# Mutating a minibinder against a Streptomyces Knr4/Smi1-like protein

Our target is a Knr4/Smi1-like domain-containing protein from Streptomyces.

Target sequence: MYKELITRYAGGVDIAFSAPVTEGALSEAAKALGHPVPHDLASVLRESDGIVGEYGYHLVSPLETIVQRNLELRSSYSELYMAFDQLLFFSDITGNGDLFGTVLVPGQFHQVFFWDHESDSRRWAAPSIAEFMERWLTGVIEEQLDC

Starting binder: MSRRELVEEAARILRESDSVREAKSRLSAYGLNLFEGEDKYVVIDNDGNLVYETDEEDDEIHIERLRRRR

Modelled complex:
């Protein structure tokens, strides 16, 4: 269902899909992350292992990239950044180092937050991953975040 | 510091800070992270536990103040 929605909202923008992730891959990712892959993100990945947008950036990154990036951010020390353990970043679609992620709070991990890598601001972007993708593809999210 | 004391300190920081930047800096001294939600500010510790969130009714004026003074 996500592929149909994304194709509809893309409106002629090039979007590329990949083969679905396996349940084994999701299980290994959860083991590596130390928590489950959030249900809504896993549902997207079960339809396509990543969704490529303009200029090769990812509306949703491949599962392996999600795991690798988040483990790197969570283990990296920076005096300039708050901790990253409470987020799971899944998109680099802006192309400038900023990221979108789900917040890892029980009952909240469908909410999408925008991380501005320059200021370390963490701002609510969408009530779900599906809504994030719609808002991005229709230009709403850039106006909402003033980016 | 006890859990209760941490919650009280987070609430105080959000009420007293003049900007989001100031609030972030003061919260970080306690291992706390500021998230700007749809209609509220949310404070989450380094382990992902919710510590404090602003109340819709009492904090609308404070939320507006902080947003204006980023």
């Amino acid at each position: 269902m996500y592929k149909e929605l994304i194709t509809r909202y893309a409106g002629g923008v090039d979007i590329a899909f990949s083969a679905p992730v396996t349940e084994g891959a999701l299980s290994e990712a959860a083991k590596a992350l130390g928590h489950p892959v959030p249900h809504d993100l896993a549902s997207v990945l079960r339809e396509s292992d990543g969704i490529v947008g303009e200029y090769g950036y990812h509306l949703v990154s491949p599962l392996e990239t999600i795991v690798q990036r988040n483990l790197e951010l969570r283990s990296s020390y920076s005096e300039l950044y708050m901790a990253f353990d409470q987020l799971l970043f899944f998109s680099d679609i802006t192309g400038n180092g900023d990221l979108f992620g789900t917040v890892l709070v029980p009952g909240q991990f469908h909410q999408v937050f925008f991380w501005d890598h320059e200021s370390d601001s963490r701002r609510w972007a969408a009530p779900s991953i599906a809504e994030f993708m719609e808002r991005w593809l229709t230009g709403v999210i850039e106006e909402q975040l003033d980016c | 510091m006890s859990r209760r004391e941490l919650v009280e300190e987070a609430a105080r920081i959000l009420r007293e800070s003049d900007s989001v930047r100031e609030a972030k800096s003061r919260l970080s001294a306690y291992g706390l992270n500021l998230f700007e939600g749809e209609d509220k500010y949310v404070v989450i510790d380094n382990d992902g536990n919710l510590v404090y969130e602003t109340d819709e009714e009492d904090d609308e004026i404070h939320i507006e103040r902080l947003r204006r003074r980023r």

Nothing here has been tested at the bench: the structures and all effects on binding are a model's predictions.

## Round 1: G37A, E38L, T54I

We begin with G37A and E38L in a binder loop and T54I in its third strand, which together are predicted to impair binding. The model cannot place either this variant or the starting design reliably, so we have no contacts to explain the difference.

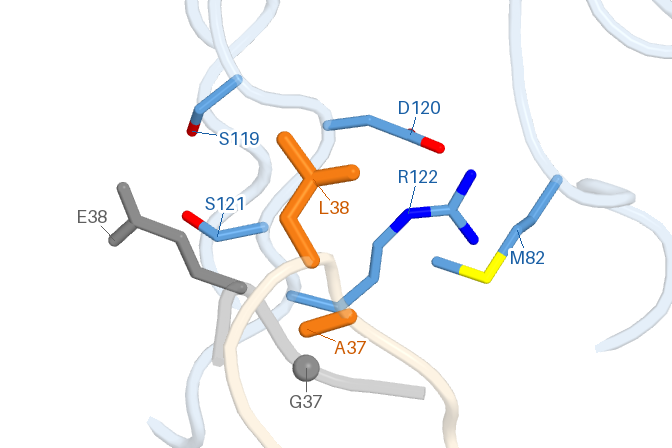
E38L and G37A with target Met82 and Ser119 to Arg122, the old binder laid onto the new pose; old side chains are gray, new ones orange and target residues blue. These views use one predicted model apiece and draw its polar contacts as dashes; some don't hold up in repeat predictions, and the text doesn't count them.

## Round 2: F35H, D45P, N46H

With F35H, D45P and N46H, computed binding goes down. The binder's first strand gets a more polar ring, and its second gets a proline, which lacks a backbone NH for strand pairing. Either could hurt, but the pose remains uncertain.

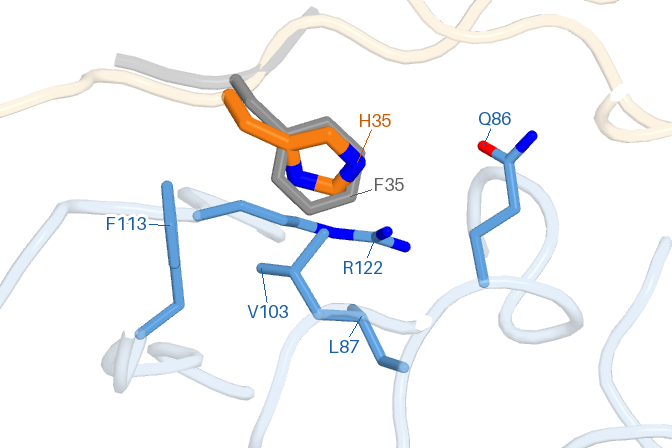
F35H with target Gln86, Leu87, Val103, Phe113 and Arg122.

## Round 3: K24E, N33L, G48F

K24E, N33L and G48F come out behind in the prediction. They reverse a charge on the binder's second helix and add hydrophobic groups to its first strand and a loop. Again, there is no trustworthy pose to interpret.

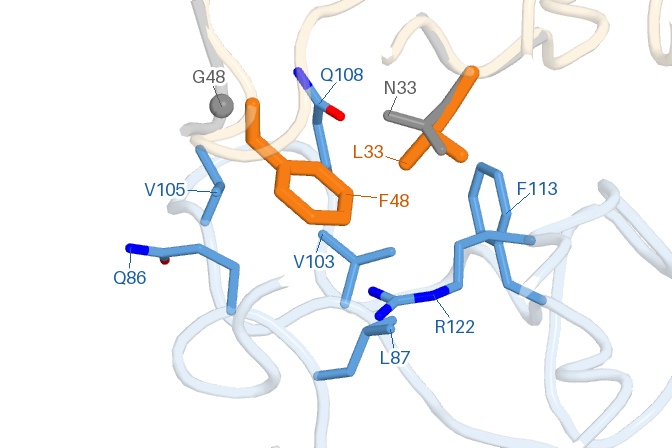
G48F and N33L with target Gln86, Leu87, Val103, Val105 and Phe113, the old binder laid onto the new pose.

## Round 4: F35D, E38D, N46E

After F35D, E38D and N46E, the design is less likely to bind, by the model. More negative charge yields no dependable pose, and the starting design remains our baseline.

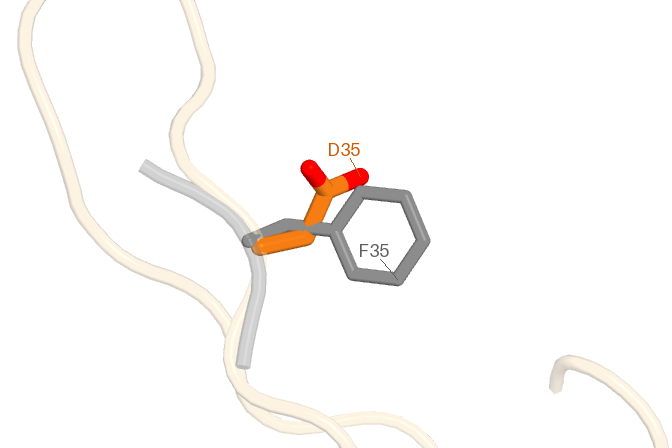
F35D, the old binder laid onto the new pose, with no target residue near enough to draw.

## Round 5: V20L, E38P, D59P

Now take V20L, E38P and D59P: computed binding goes up sharply, and all three enter the baseline. The model also settles on a pose. The binder's first strand pairs with the target strand carrying Arg122 and Trp124, and just beyond it, binder Pro38 rests against Trp124.

Proline stacks well on aromatic rings and stiffens loops, which might explain why the earlier leucine and aspartate variants did not settle. But binder Leu20 and Pro59, though making no lasting target contact, could help by shaping the fold, so we cannot assign the credit.

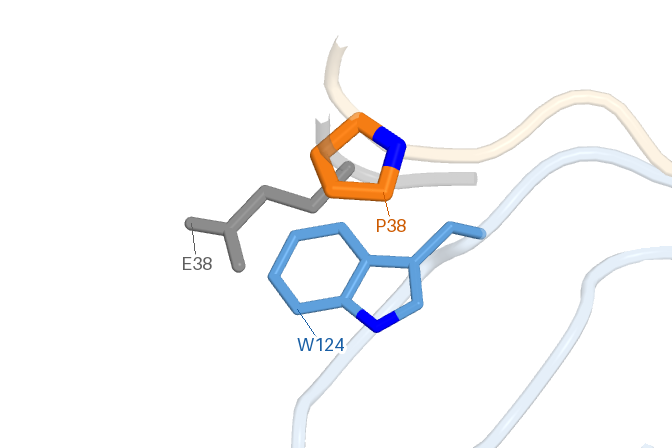
E38P with target Trp124.

## Round 6: F35Y, D45S, R67P

The combination F35Y, D45S and R67P is predicted to impair binding. Binder Phe35 sits among target Leu87, Val103, Phe113 and Arg122; tyrosine keeps that packing and adds a hydrogen bond to Arg122. Binder Ser45 grazes target Gln86, as aspartate did, and Pro67 removes a positive charge near target Arg123.

These contacts don't explain the loss. Perhaps the hydroxyl is costly to bury, or proline disturbs the binder's third helix.

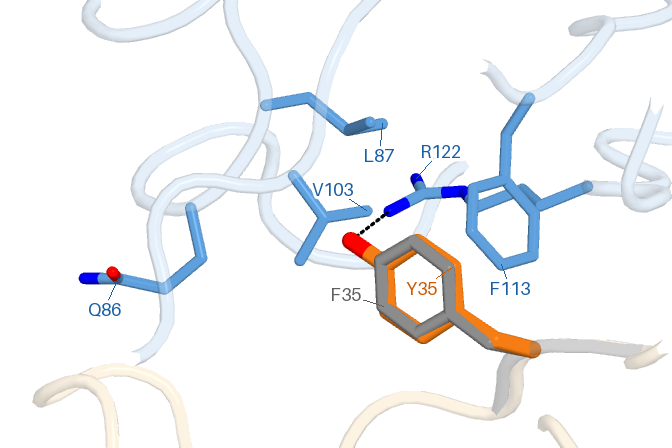
F35Y with target Gln86, Leu87, Val103, Phe113 and Arg122.

## Round 7: N33L, L34Q, E36V

N33L, L34Q and E36V fall far behind in the prediction, and the pose becomes unreliable. Look at what these first-strand residues do in the baseline. Binder Asn33 hydrogen-bonds to the backbone of target Ala83 and, with Leu34, lies against target Met82. Binder Glu36 pairs backbones with target Arg122 and Trp124, leans on Arg123 and hydrogen-bonds to Ser121.

Leucine and valine side chains cannot hydrogen-bond, and glutamine is a polar partner for methionine, so any of the three could be responsible.

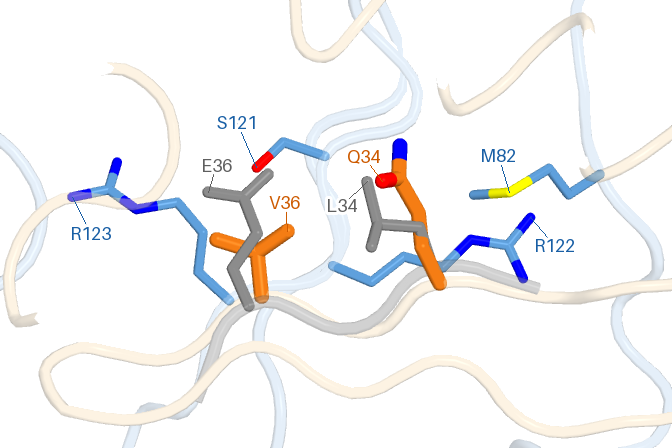
E36V and L34Q with target Met82, Ser121, Arg122 and Arg123, the variant laid onto the earlier pose.

## Round 8: E56Y, E57D, D58S

With E56Y, E57D and D58S, the design is more likely to bind, by the model, and becomes the baseline. This binder loop makes no persistent target contact before or after, so the effect is presumably indirect. The loop sheds negative charge, and elsewhere binder Arg67 no longer sits near target Arg123. That may ease repulsion, although round 6 removed the same pairing without a net gain.

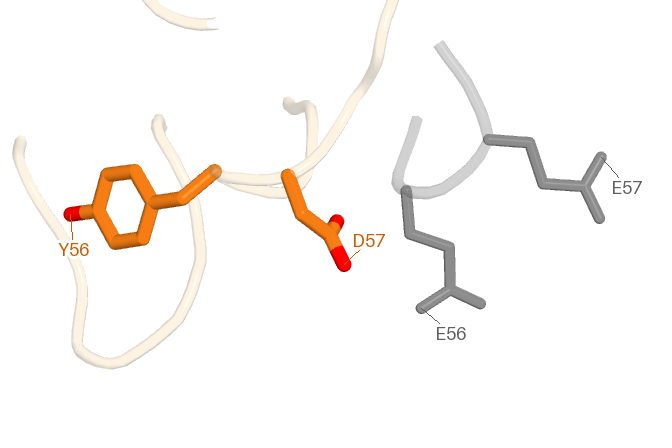
E56Y and E57D, the old binder laid onto the new pose, with no target residue near enough to draw.

## Round 9: K24V, D45N, G48L

Computed binding drops steeply with K24V, D45N and G48L. Binder Lys24 reaches from the second helix to lie against target Met82 and Asp120 and hydrogen-bond to the Ser119 backbone. Short, nonpolar valine keeps only Met82, and binder Asn45 still just brushes target Gln86.

Binder Leu48 adds packing on target Gln86, Leu104 and Val105, and Leu20 now meets target Ser121, but binder Phe35 loses target Val103. The new bulk may shift the binder out of a better fit.

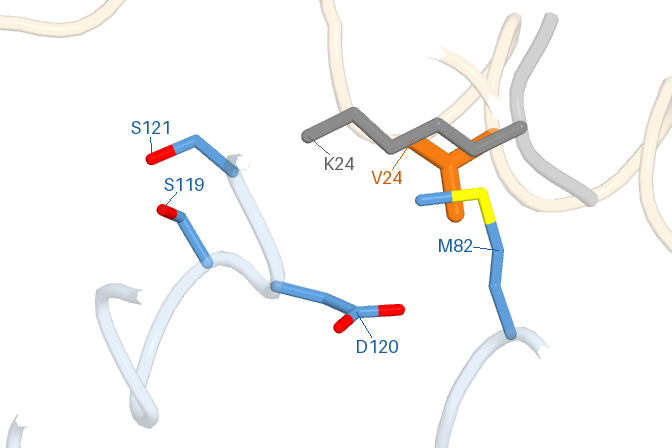
K24V with target Met82, Ser119, Asp120 and Ser121.

## Round 10: G37K, P38K, D47E

G37K, P38K and D47E, all in binder loops, are predicted to impair binding severely. Both lysines lie against target Trp124, and Lys37 hydrogen-bonds to target Gln111, where glycine made only glancing contacts with Phe113 and Trp124. Binder Glu47 gives up a faint touch on target Gln86, and binder Asn46 loses its backbone hydrogen bond to that residue.

So touching Trp124 is not enough. The glycine-proline pair may supply a loop shape that lysines hold poorly.

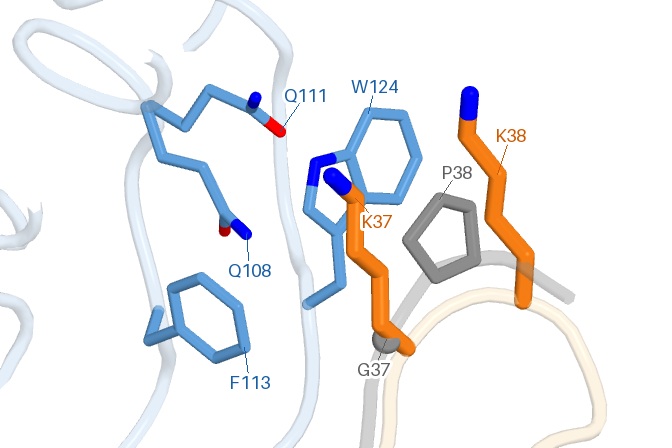
G37K and P38K with target Gln108, Gln111, Phe113 and Trp124.

## Round 11: R21A, N33D, L34N

R21A, N33D and L34N leave the design much less likely to bind, by the model, with no reliable pose. Binder Arg21 only skims target Glu118, so I suspect the strand mutations more. Aspartate lacks the amide NH₂ that binder Asn33 can offer the target's Ala83 backbone, and asparagine replaces Leu34's hydrophobic surface beside target Met82.

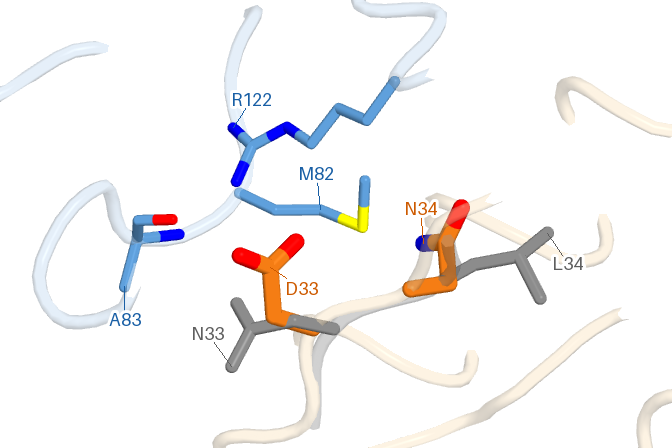
N33D and L34N with target Met82, Ala83 and Arg122, the variant laid onto the earlier pose.

## Round 12: L34A, E36K, D45E

For L34A, E36K and D45E, computed binding plunges and the pose is lost. Alanine trims away most of the binder side chain that meets target Met82, while lysine would put positive charge beside target Arg123. Binder Asp45 has little contact to lose.

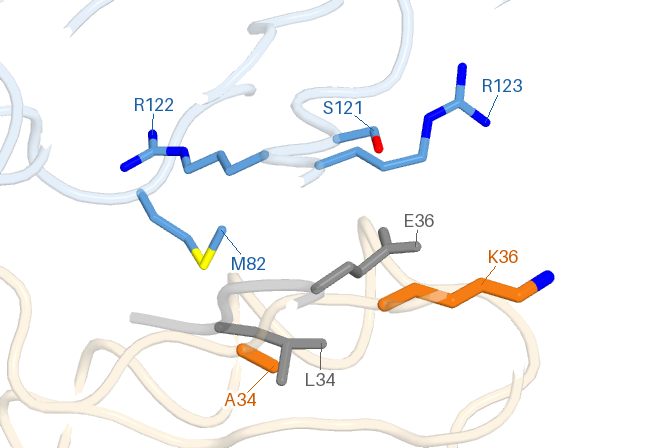
E36K and L34A with target Met82, Ser121, Arg122 and Arg123, the variant laid onto the earlier pose.

## Round 13: N33Y, F35L, I44L

The prediction puts N33Y, F35L and I44L far behind. Here the pose survives, so we can see what changes. Binder Tyr33 lies against target Ala83 and Gln86, but the hydrogen bond to Ala83 is gone. Binder Leu35 keeps target Phe113 and Arg122 while losing Leu87 and Val103, suggesting it is too small for the patch. Binder Leu44 trades isoleucine's packing on target Gln86 for a slight touch on Val105.

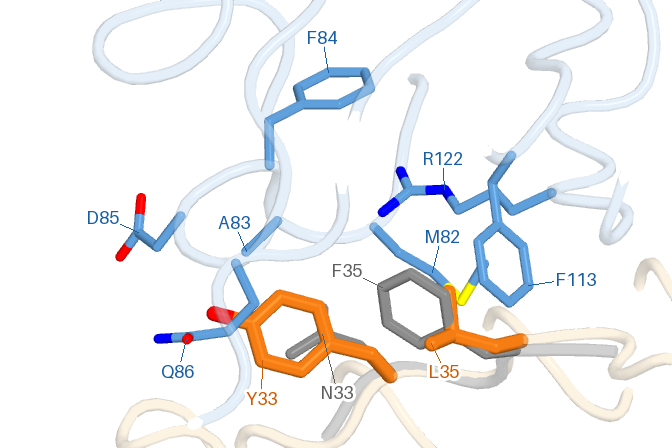
F35L and N33Y with target Met82, Ala83, Gln86, Phe113 and Arg122.

## Round 14: L34Y, E36K, I44K

L34Y, E36K and I44K are predicted to weaken binding greatly, and the model cannot place the binder. Tyrosine may fit poorly where binder Leu34 meets target Met82. The lysines replace an acid beside target Arg123 and a strand-favoring isoleucine against target Gln86, so the causes are entangled.

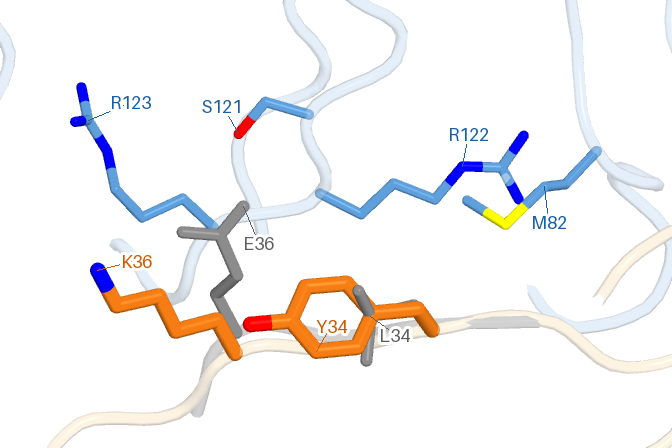
E36K and L34Y with target Met82, Ser121, Arg122 and Arg123, the variant laid onto the earlier pose.

## Round 15: R21D, N33H, E36K

R21D, N33H and E36K send computed binding far down, again without a dependable pose. Binder Asp21 could repel target Glu118, and histidine may miss Asn33's hydrogen bond to target Ala83. Every variant with binder Lys36 has lost its pose, though always alongside a mutation at 33 or 34.

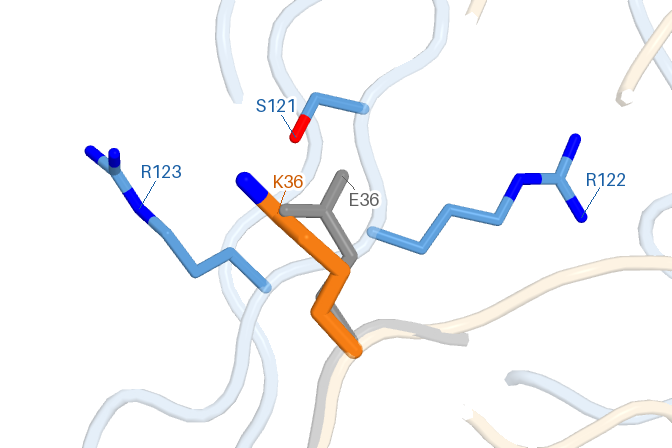
E36K with target Ser121, Arg122 and Arg123, the variant laid onto the earlier pose.

## Round 16: K24S, N33S, E36R

K24S, N33S and E36R come out behind in the prediction, though less drastically. Binder Ser24 keeps its packing and hydrogen-bonds to target Asp120 instead of Ser119. Binder Ser33 touches target Met82 but loses the bond to Ala83.

Binder Arg36 preserves the backbone pairing and hydrogen-bonds to target Ser121, while placing its charge near Arg123. Repulsion may cost something, but a positive residue here need not abolish the pose.

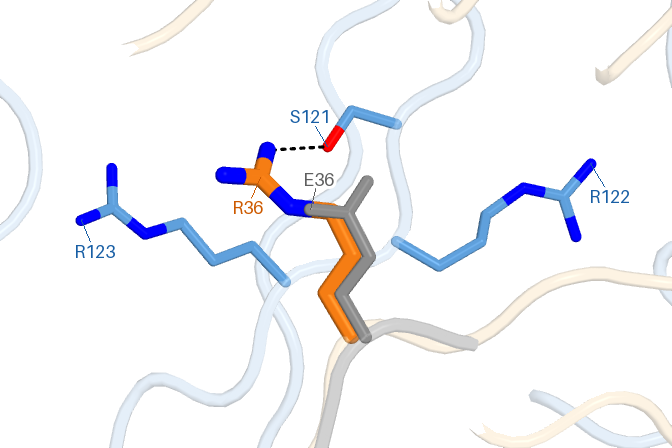
E36R with target Ser121, Arg122 and Arg123.

## The resulting design and what the target wants

The best design is the round 8 baseline, carrying V20L, E38P, E56Y, E57D, D58S and D59P. The model is confident of its interface and rates it far more likely to bind than the start.

Final binder: MSRRELVEEAARILRESDSLREAKSRLSAYGLNLFEGPDKYVVIDNDGNLVYETDYDSPEIHIERLRRRR

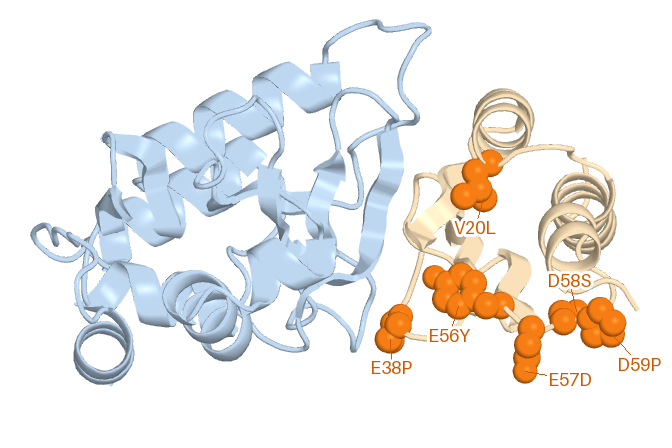
The final complex, with the target pale blue, the binder pale orange and side chains that differ from the start as orange spheres.

Mutations always came in groups, so preferences at single positions are inferences. The predictions favor a binder strand that pairs with the backbone of target Arg122 and Trp124. Along that strand, they favor Asn33 for its hydrogen bond to target Ala83, hydrophobic Leu34 against Met82, Phe35 filling the patch of Leu87, Val103, Phe113 and Arg122, and acidic Glu36 beside Arg123. A Gly37-Pro38 loop then sets proline against target Trp124.

On the flanks, the favored binder has a long, positive Lys24 reaching target Ser119 and Asp120, with Lys24 and Ser28 both against Met82. Binder Ile44 and the Asn46 backbone hold target Gln86.

The predictions argue against polar or ill-sized residues at binder position 34, smaller or more polar ones at 35, positive charge at 36 to 38, and bulk at 48. Extra contacts alone earn little here: the model prefers designs that keep this strand and its neighbors intact.